How does a small protein grip a surface where oily side chains lie right beside charged ones? It has to cover the first kind without stranding the second away from water. That is the problem posed by this site on a phage tail assembly chaperone from Oxalobacter aliiformigenes. Every structure here is computed, and every verdict on binding comes from those models, with nothing measured.

The target: MGVTLLGKEAILGAKDAHQEIVHVEEWGGSVCIRAMSGAERDDFRAAIEGTDTSLVGKFEAPLLALTLVDETGKRLFTIDDVEALRAKSARVLDRLTRIALRVNGMSDEAQEEATKN

The starting design, a 67-residue, three-helix minibinder: LEEEVEKAIDKVVEALVKEKGTDVDGAVLYFQMYLHIMFPGLLSPEEFRKYVKEFKEKYLKKLKELQ

This is the structural model for those sequences.
Amino acid sequence: MGVTLLGKEAILGAKDAHQEIVHVEEWGGSVCIRAMSGAERDDFRAAIEGTDTSLVGKFEAPLLALTLVDETGKRLFTIDDVEALRAKSARVLDRLTRIALRVNGMSDEAQEEATKN
Amino acid sequence: LEEEVEKAIDKVVEALVKEKGTDVDGAVLYFQMYLHIMFPGLLSPEEFRKYVKEFKEKYLKKLKELQ
Repeated sequence: MGVTLLGKEAILGAKDAHQEIVHVEEWGGSVCIRAMSGAERDDFRAAIEGTDTSLVGKFEAPLLALTLVDETGKRLFTIDDVEALRAKSARVLDRLTRIALRVNGMSDEAQEEATKN
Repeated sequence: LEEEVEKAIDKVVEALVKEKGTDVDGAVLYFQMYLHIMFPGLLSPEEFRKYVKEFKEKYLKKLKELQ
């Protein structure tokens, strides 16, 4: 009742991706982790659904390549960079991955937040 | 739906024990991500927590069997 509905341009122009800035002491600075777009999530799902069983347990670098962005929200990496990311400290990759999953609503904490209503 | 999720739990446990071993937290995170990617919007929060708990229990059981 009395609700104003968004139009097409307002929806498409709205910045709706959650992001979080994370200090990475081991790298000497901070990075920004942003939630994936619908298209990026679809690409990630396709990679998981493929016949490449080697992705089981190896999703960390691909996820970070899809979620690490600069101050304007532009991705820092592409899929071609996954192997370079995989070469970084496993402990740092694991820590950032947990944050990326939370930012994308894919962890217990994010699930509980969605149900607090 | 429940039969499909139960089959997924068994398959993912088998695969992840090989890749994650004693990294139980890493395996659980993968499965949480897997549920969100593969069953989007299909699980209530209560169902999500139930299946994650079941996955963890089966993972730990499988890990002990391999000692």

Each step makes one or more swaps in the incumbent, the best design so far. Residues belong to the binder unless labelled as the target's.

## Step 1: Three scattered positions

Does K20S+Y34W+V52G make predicted binding better or worse?

Result: Worse. K20 forms a salt bridge with target E60, Y34 rests against target I48, and V52 has no stable partner on the target. The variant cannot be placed reliably, so the cause stays open. We keep the starting design.

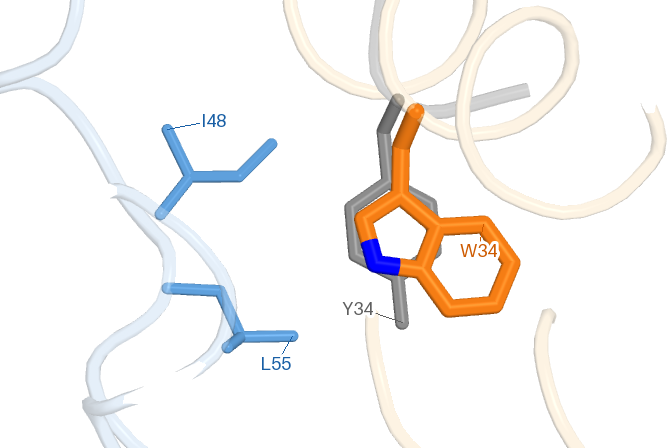
Y34W beside target I48 and L55, with the old side chain gray, the new one orange and the target's residues blue. Dashes in these pictures mark polar contacts in a single prediction; the text follows the consensus of the predictions, so the two can differ.

## Step 2: Two leucines and a glutamine

Is predicted binding preserved in L16A+L29Q+Q32R?

Result: Preserved and improved. R32 replaces a hydrogen bond to target D108 with a salt bridge and lies along target M106 and S107. A16 only grazes target V56, while Q29 keeps target L101 but leaves target R98. The charge pair plausibly helps, though no swap is isolated. This becomes the incumbent.

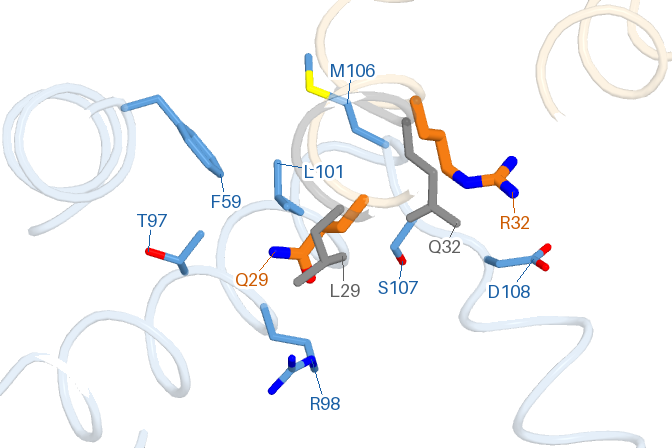
Q32R and L29Q near target R98, L101, M106 and D108.

## Step 3: Moving a tyrosine

Should we avoid E19Q+Y30R+H36Y?

Result: Yes, predicted binding drops sharply. E19 meets target V56 and G57, Y30 sits against target L55, V56 and F59, and H36 hydrogen-bonds to the backbone of target G105. Arginine may suit that oily patch poorly, but no trustworthy complex emerges to tell us.

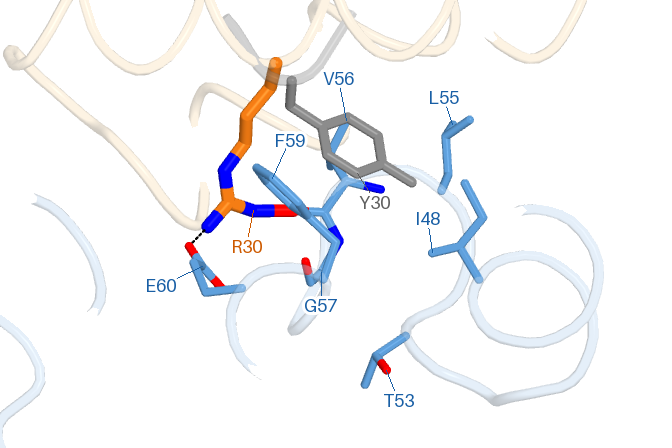
Y30R among target L55, V56, F59 and E60.

## Step 4: Serine at 34

Does Y34S bind better or worse than the incumbent in the model?

Result: Worse. Y34 covers target I48 and T53, and with serine the binder's placement becomes uncertain. A hydroxyl apparently cannot stand in for the whole ring.

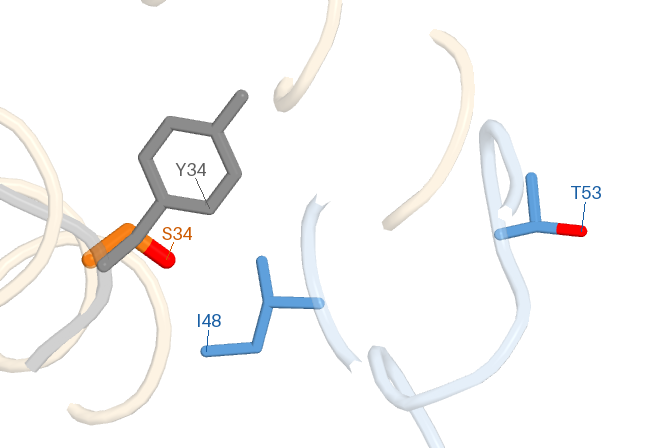
Y34S beside target I48 and T53.

## Step 5: Asparagine at 34

Does predicted binding hold up with Y34N?

Result: No, it is greatly reduced. Again the ring against target I48 and T53 goes, and no dependable complex results. Both small polar replacements lose, suggesting that this spot needs tyrosine's broad surface.

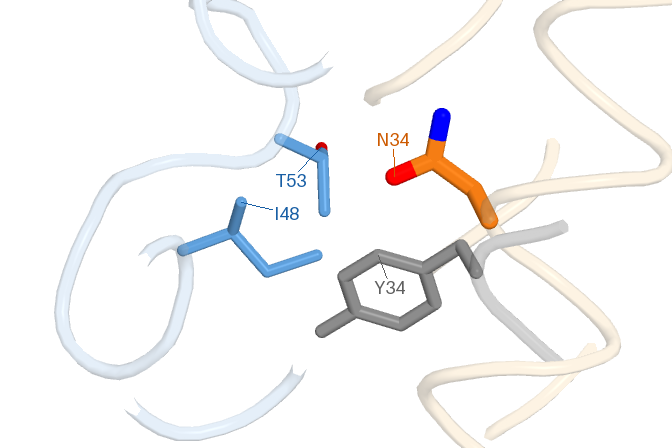
Y34N beside target I48 and T53.

## Step 6: Two branched side chains

Is A15V+H36L one to avoid?

Result: Yes, modelled binding falls. Position 15 shifts from target T53 to target V56. L36 still meets target M106 but loses histidine's hydrogen bond to target G105. Either change could be responsible.

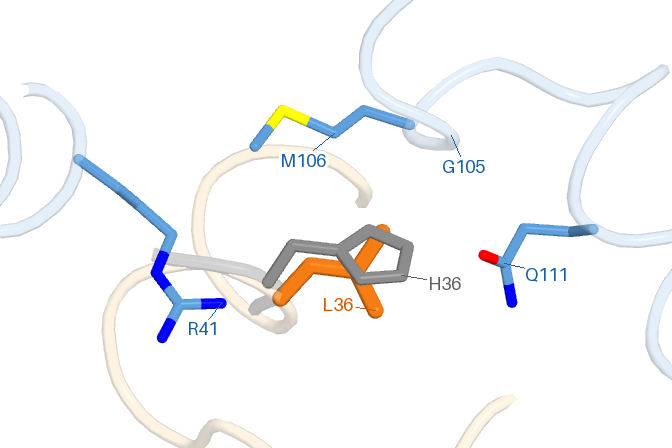
H36L near target G105 and M106.

## Step 7: Moving an arginine

Which way does R32S+M38R move predicted binding?

Result: Down. S32 gives up the salt bridge with target D108. M38 lies against target I48 and E49, whereas R38 hardly reaches the latter. A nearby opposite charge does not guarantee a salt bridge.

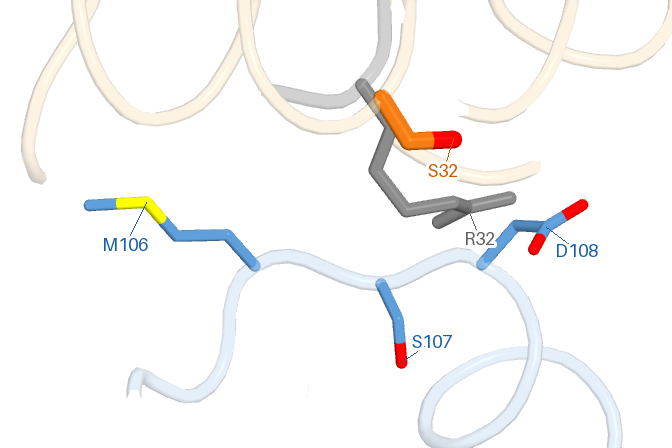
R32S beside target M106, S107 and D108.

## Step 8: Two amides

Does Y30Q+I37N preserve binding in the model?

Result: No, it falls steeply. I37 nestles among target F44, R45, I48 and M106, while Y30 covers the patch around target V56. The variant has no convincing placement; burying amides against these largely oily surfaces is probably costly.

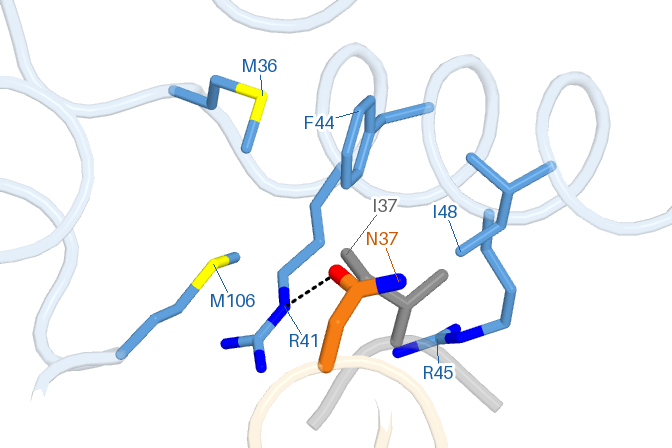
I37N among target F44, R45, I48 and M106.

## Step 9: The first helix

Should K11F+A15S be avoided?

Result: Yes, expected binding weakens. K11 and A15 both touch target T53. Afterwards F11 finds no lasting partner, and S15 merely brushes target V56. A hydrophobic ring presumably earns little without a surface to cover.

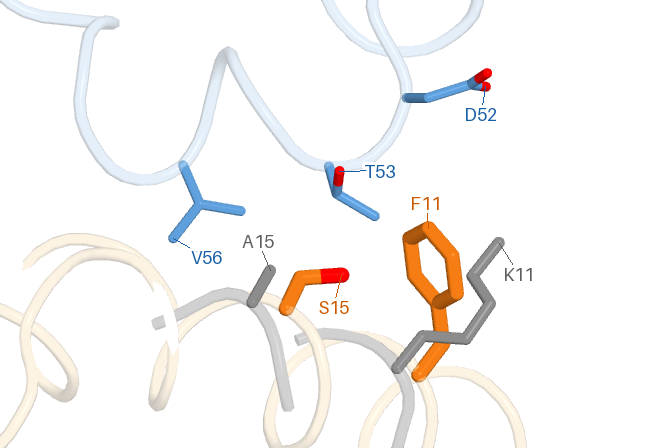
A15S and K11F near target D52, T53 and V56.

## Step 10: Alanine at 37

Is predicted binding better or worse with I37A?

Result: Far worse. Trimming the side chain that reaches target F44, R45, I48 and M106 leaves the complex uncertain. Alanine is still nonpolar, so this single swap suggests that filling the space matters.

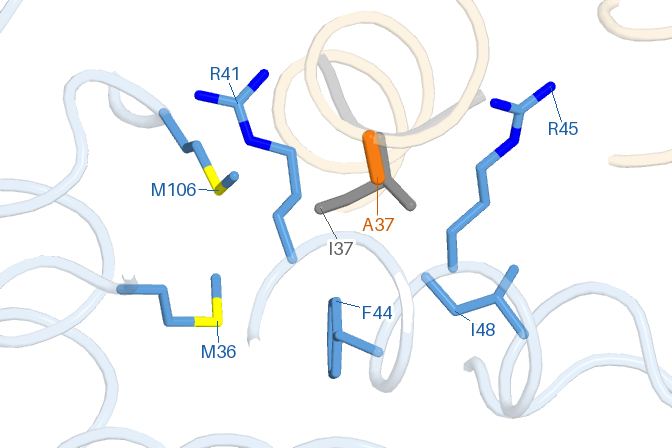
I37A among target F44, R45, I48 and M106.

## Step 11: Removing two charges

Is modelled binding maintained with E19I+R32W?

Result: No, it is reduced. I19 keeps the contacts with target V56 and G57. W32 lies against target S107, D108 and Q111 but cannot form arginine's salt bridge, one possible reason for the loss.

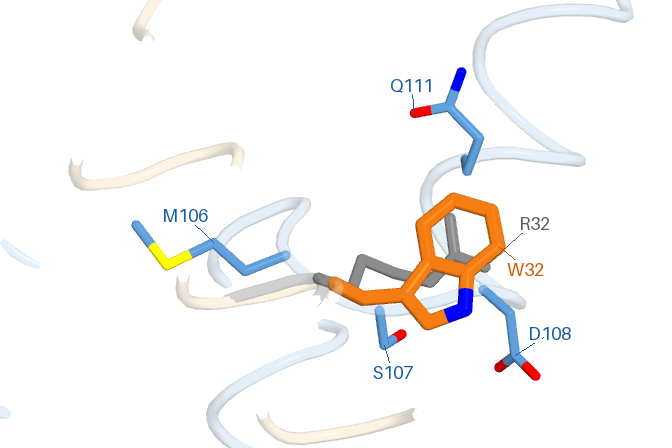
R32W near target S107, D108 and Q111.

## Step 12: The middle helix

Should we steer clear of Q29M+Y30F+R32N?

Result: Not necessarily; predicted binding is about equal. M29 adds contact with target R98, F30 keeps tyrosine's partners, and N32 trades the salt bridge for a hydrogen bond to the backbone of target M106. Gains and losses may cancel. The incumbent stays.

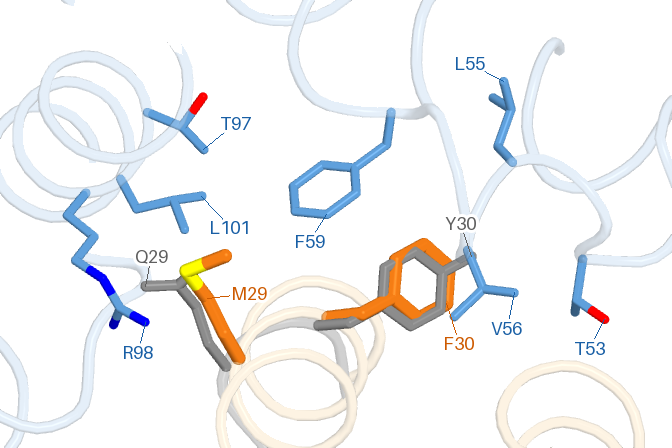
Y30F and Q29M near target V56, F59, R98 and L101.

## Step 13: Size and charge

Does A16V+E19K+R49M strengthen or weaken predicted binding?

Result: It weakens it. V16 meets target V56 more fully, but K19 loses target G57, and M49 gives up a faint touch on target Q111. Y30 and Y34 also lose target L55 and T53 respectively, so the cost may lie beyond the swapped positions.

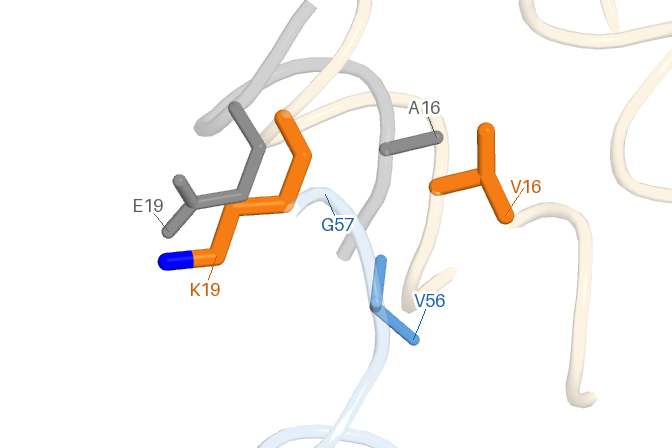
E19K and A16V beside target V56 and G57.

## Step 14: Two aromatic positions

Is computed binding preserved with Y30F+F48I?

Result: Yes, and improved. F30 retains target L55, V56 and F59, an oily patch that may prefer a ring without a hydroxyl. The binder's I48 now brushes target Q111, to which R32 gains a hydrogen bond. We cannot divide the credit, and both swaps enter the incumbent.

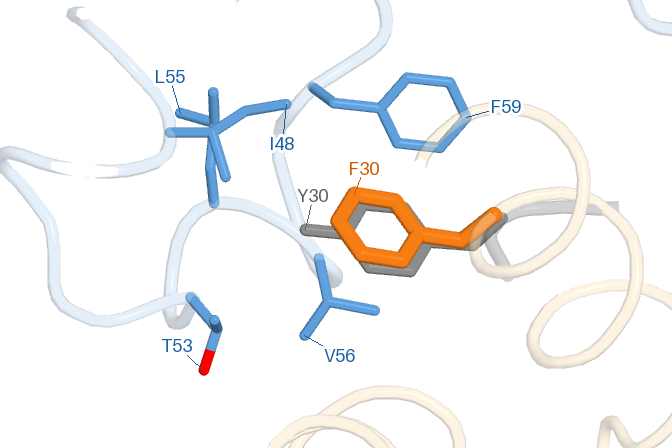
Y30F among target L55, V56 and F59.

## Step 15: Rearranging charges

Is A16K+E19M+R32E best avoided?

Result: Yes, predicted binding drops. K16 gains a hydrogen bond to the backbone of target V56, and M19 adds target S54. E32 finds backbone hydrogen bonds too, but loses the bridge to target D108 and sits near the like charge of target E109. K20 also loses target E60. The electrostatic costs seem to outweigh the new contacts.

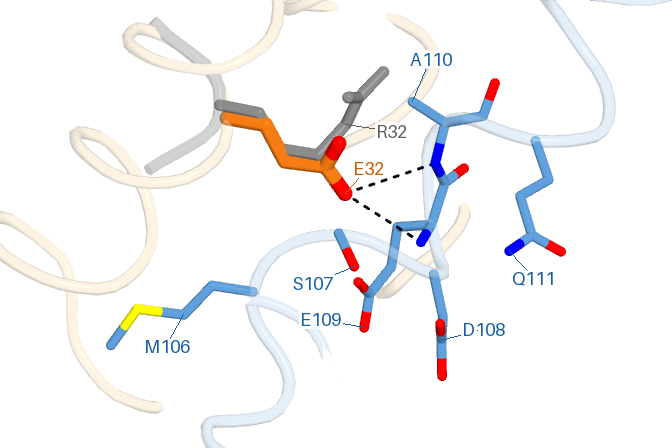
R32E near target D108, E109 and A110.

## Step 16: Lysine and valine

Does F30K+I37V leave modelled binding better or worse?

Result: Worse. The binder shifts on the target. K30 bridges to target E60 and D94 but gives up target V56 and F59, while V37 keeps target F44 and leaves target I48 and M106. The salt bridges apparently do not repay the disturbed packing.

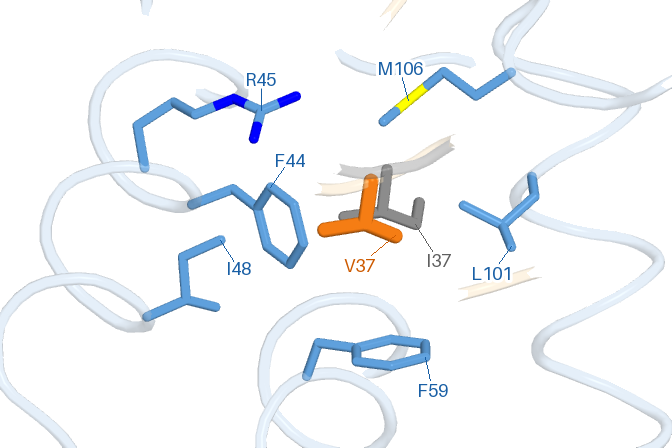
I37V near target F44, F59 and L101, with the old binder laid onto the new pose.

## Step 17: Loop and middle helix

Does predicted binding withstand K20A+F30L+H36R?

Result: No, it is much reduced. These swaps replace the lysine paired with target E60, the ring against target F59 and the histidine on target M106. Without a reliable model of the variant, we cannot assign blame.

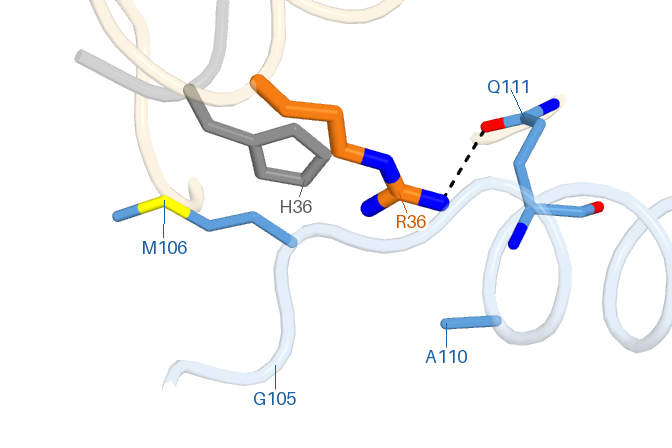
H36R near target G105, M106 and Q111.

## Step 18: Lysine at 26

Should we avoid G26K?

Result: No, it boosts predicted binding. Glycine makes no consistent contact, whereas K26 forms salt bridges with target E60 and D94, even as K20 releases target E60. K30 reaches the same pair in step 16, but here F30 and I37 remain, which may explain the difference. G26K joins the incumbent.

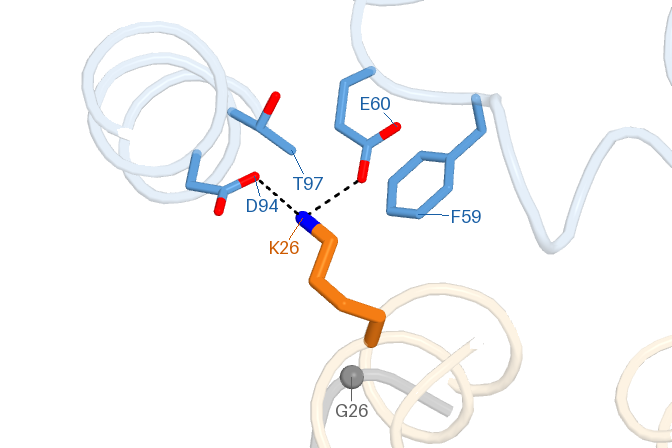
G26K beside target E60 and D94.

## Step 19: One smaller, one larger

Is Q29A+M33F expected to bind better or worse?

Result: Far worse. A29 nearly loses target F59 and L101. F33 keeps methionine's partners, target F44, F59 and L101, and adds target L63 and M106, yet V12 and F30 lose target T53. Perhaps the rigid ring props the binder up, though trimming Q29 could matter too.

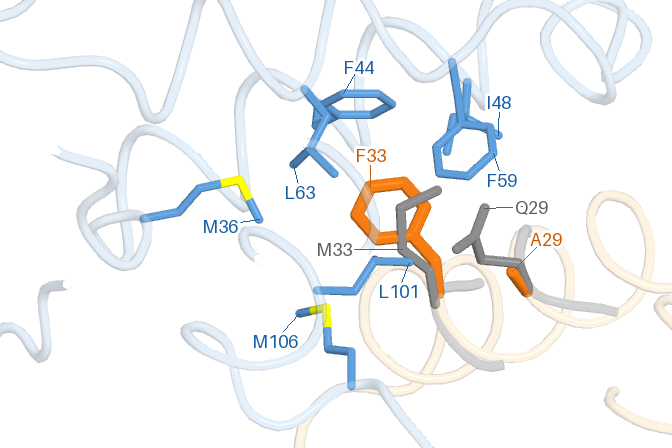
M33F and Q29A among target F44, F59, L63 and L101.

## What does this target want?

The best design comes from step 18 and carries L16A+G26K+L29Q+Y30F+Q32R+F48I. It is predicted to bind far better than the start, with a confidently modelled interface.

Its sequence: LEEEVEKAIDKVVEAAVKEKGTDVDKAVQFFRMYLHIMFPGLLSPEEIRKYVKEFKEKYLKKLKELQ

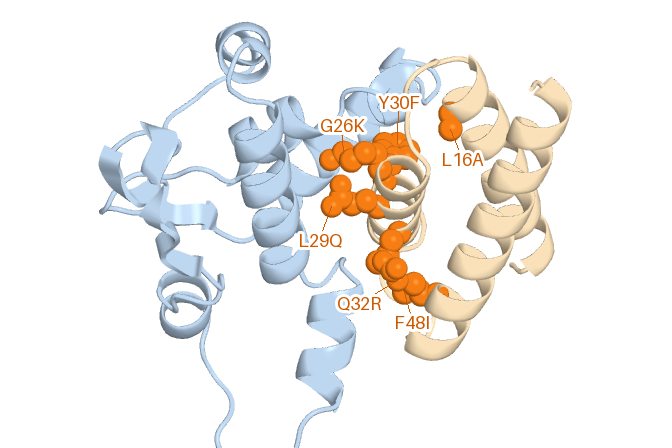
The final complex, with the target pale blue, the binder pale orange and side chains that differ from the start as orange spheres.

The predictions favor a hydrophobic face on the middle helix: F30 against target L55, V56 and F59, M33 against target F44 and L101, Y34 over target I48, and I37 between target F44, R45 and M106. Single swaps support the need for bulk at 34 and 37; the cases for F30, flexible M33 and neighbouring H36 rest on combined swaps.

Around that face, they favor positive charges facing acidic groups: K26 toward target E60 and D94 and, less certainly, R32 beside target D108, although that salt bridge is absent from the final model. They argue against small or polar replacements in the hydrophobic face, and against buying new contacts at the expense of its fit.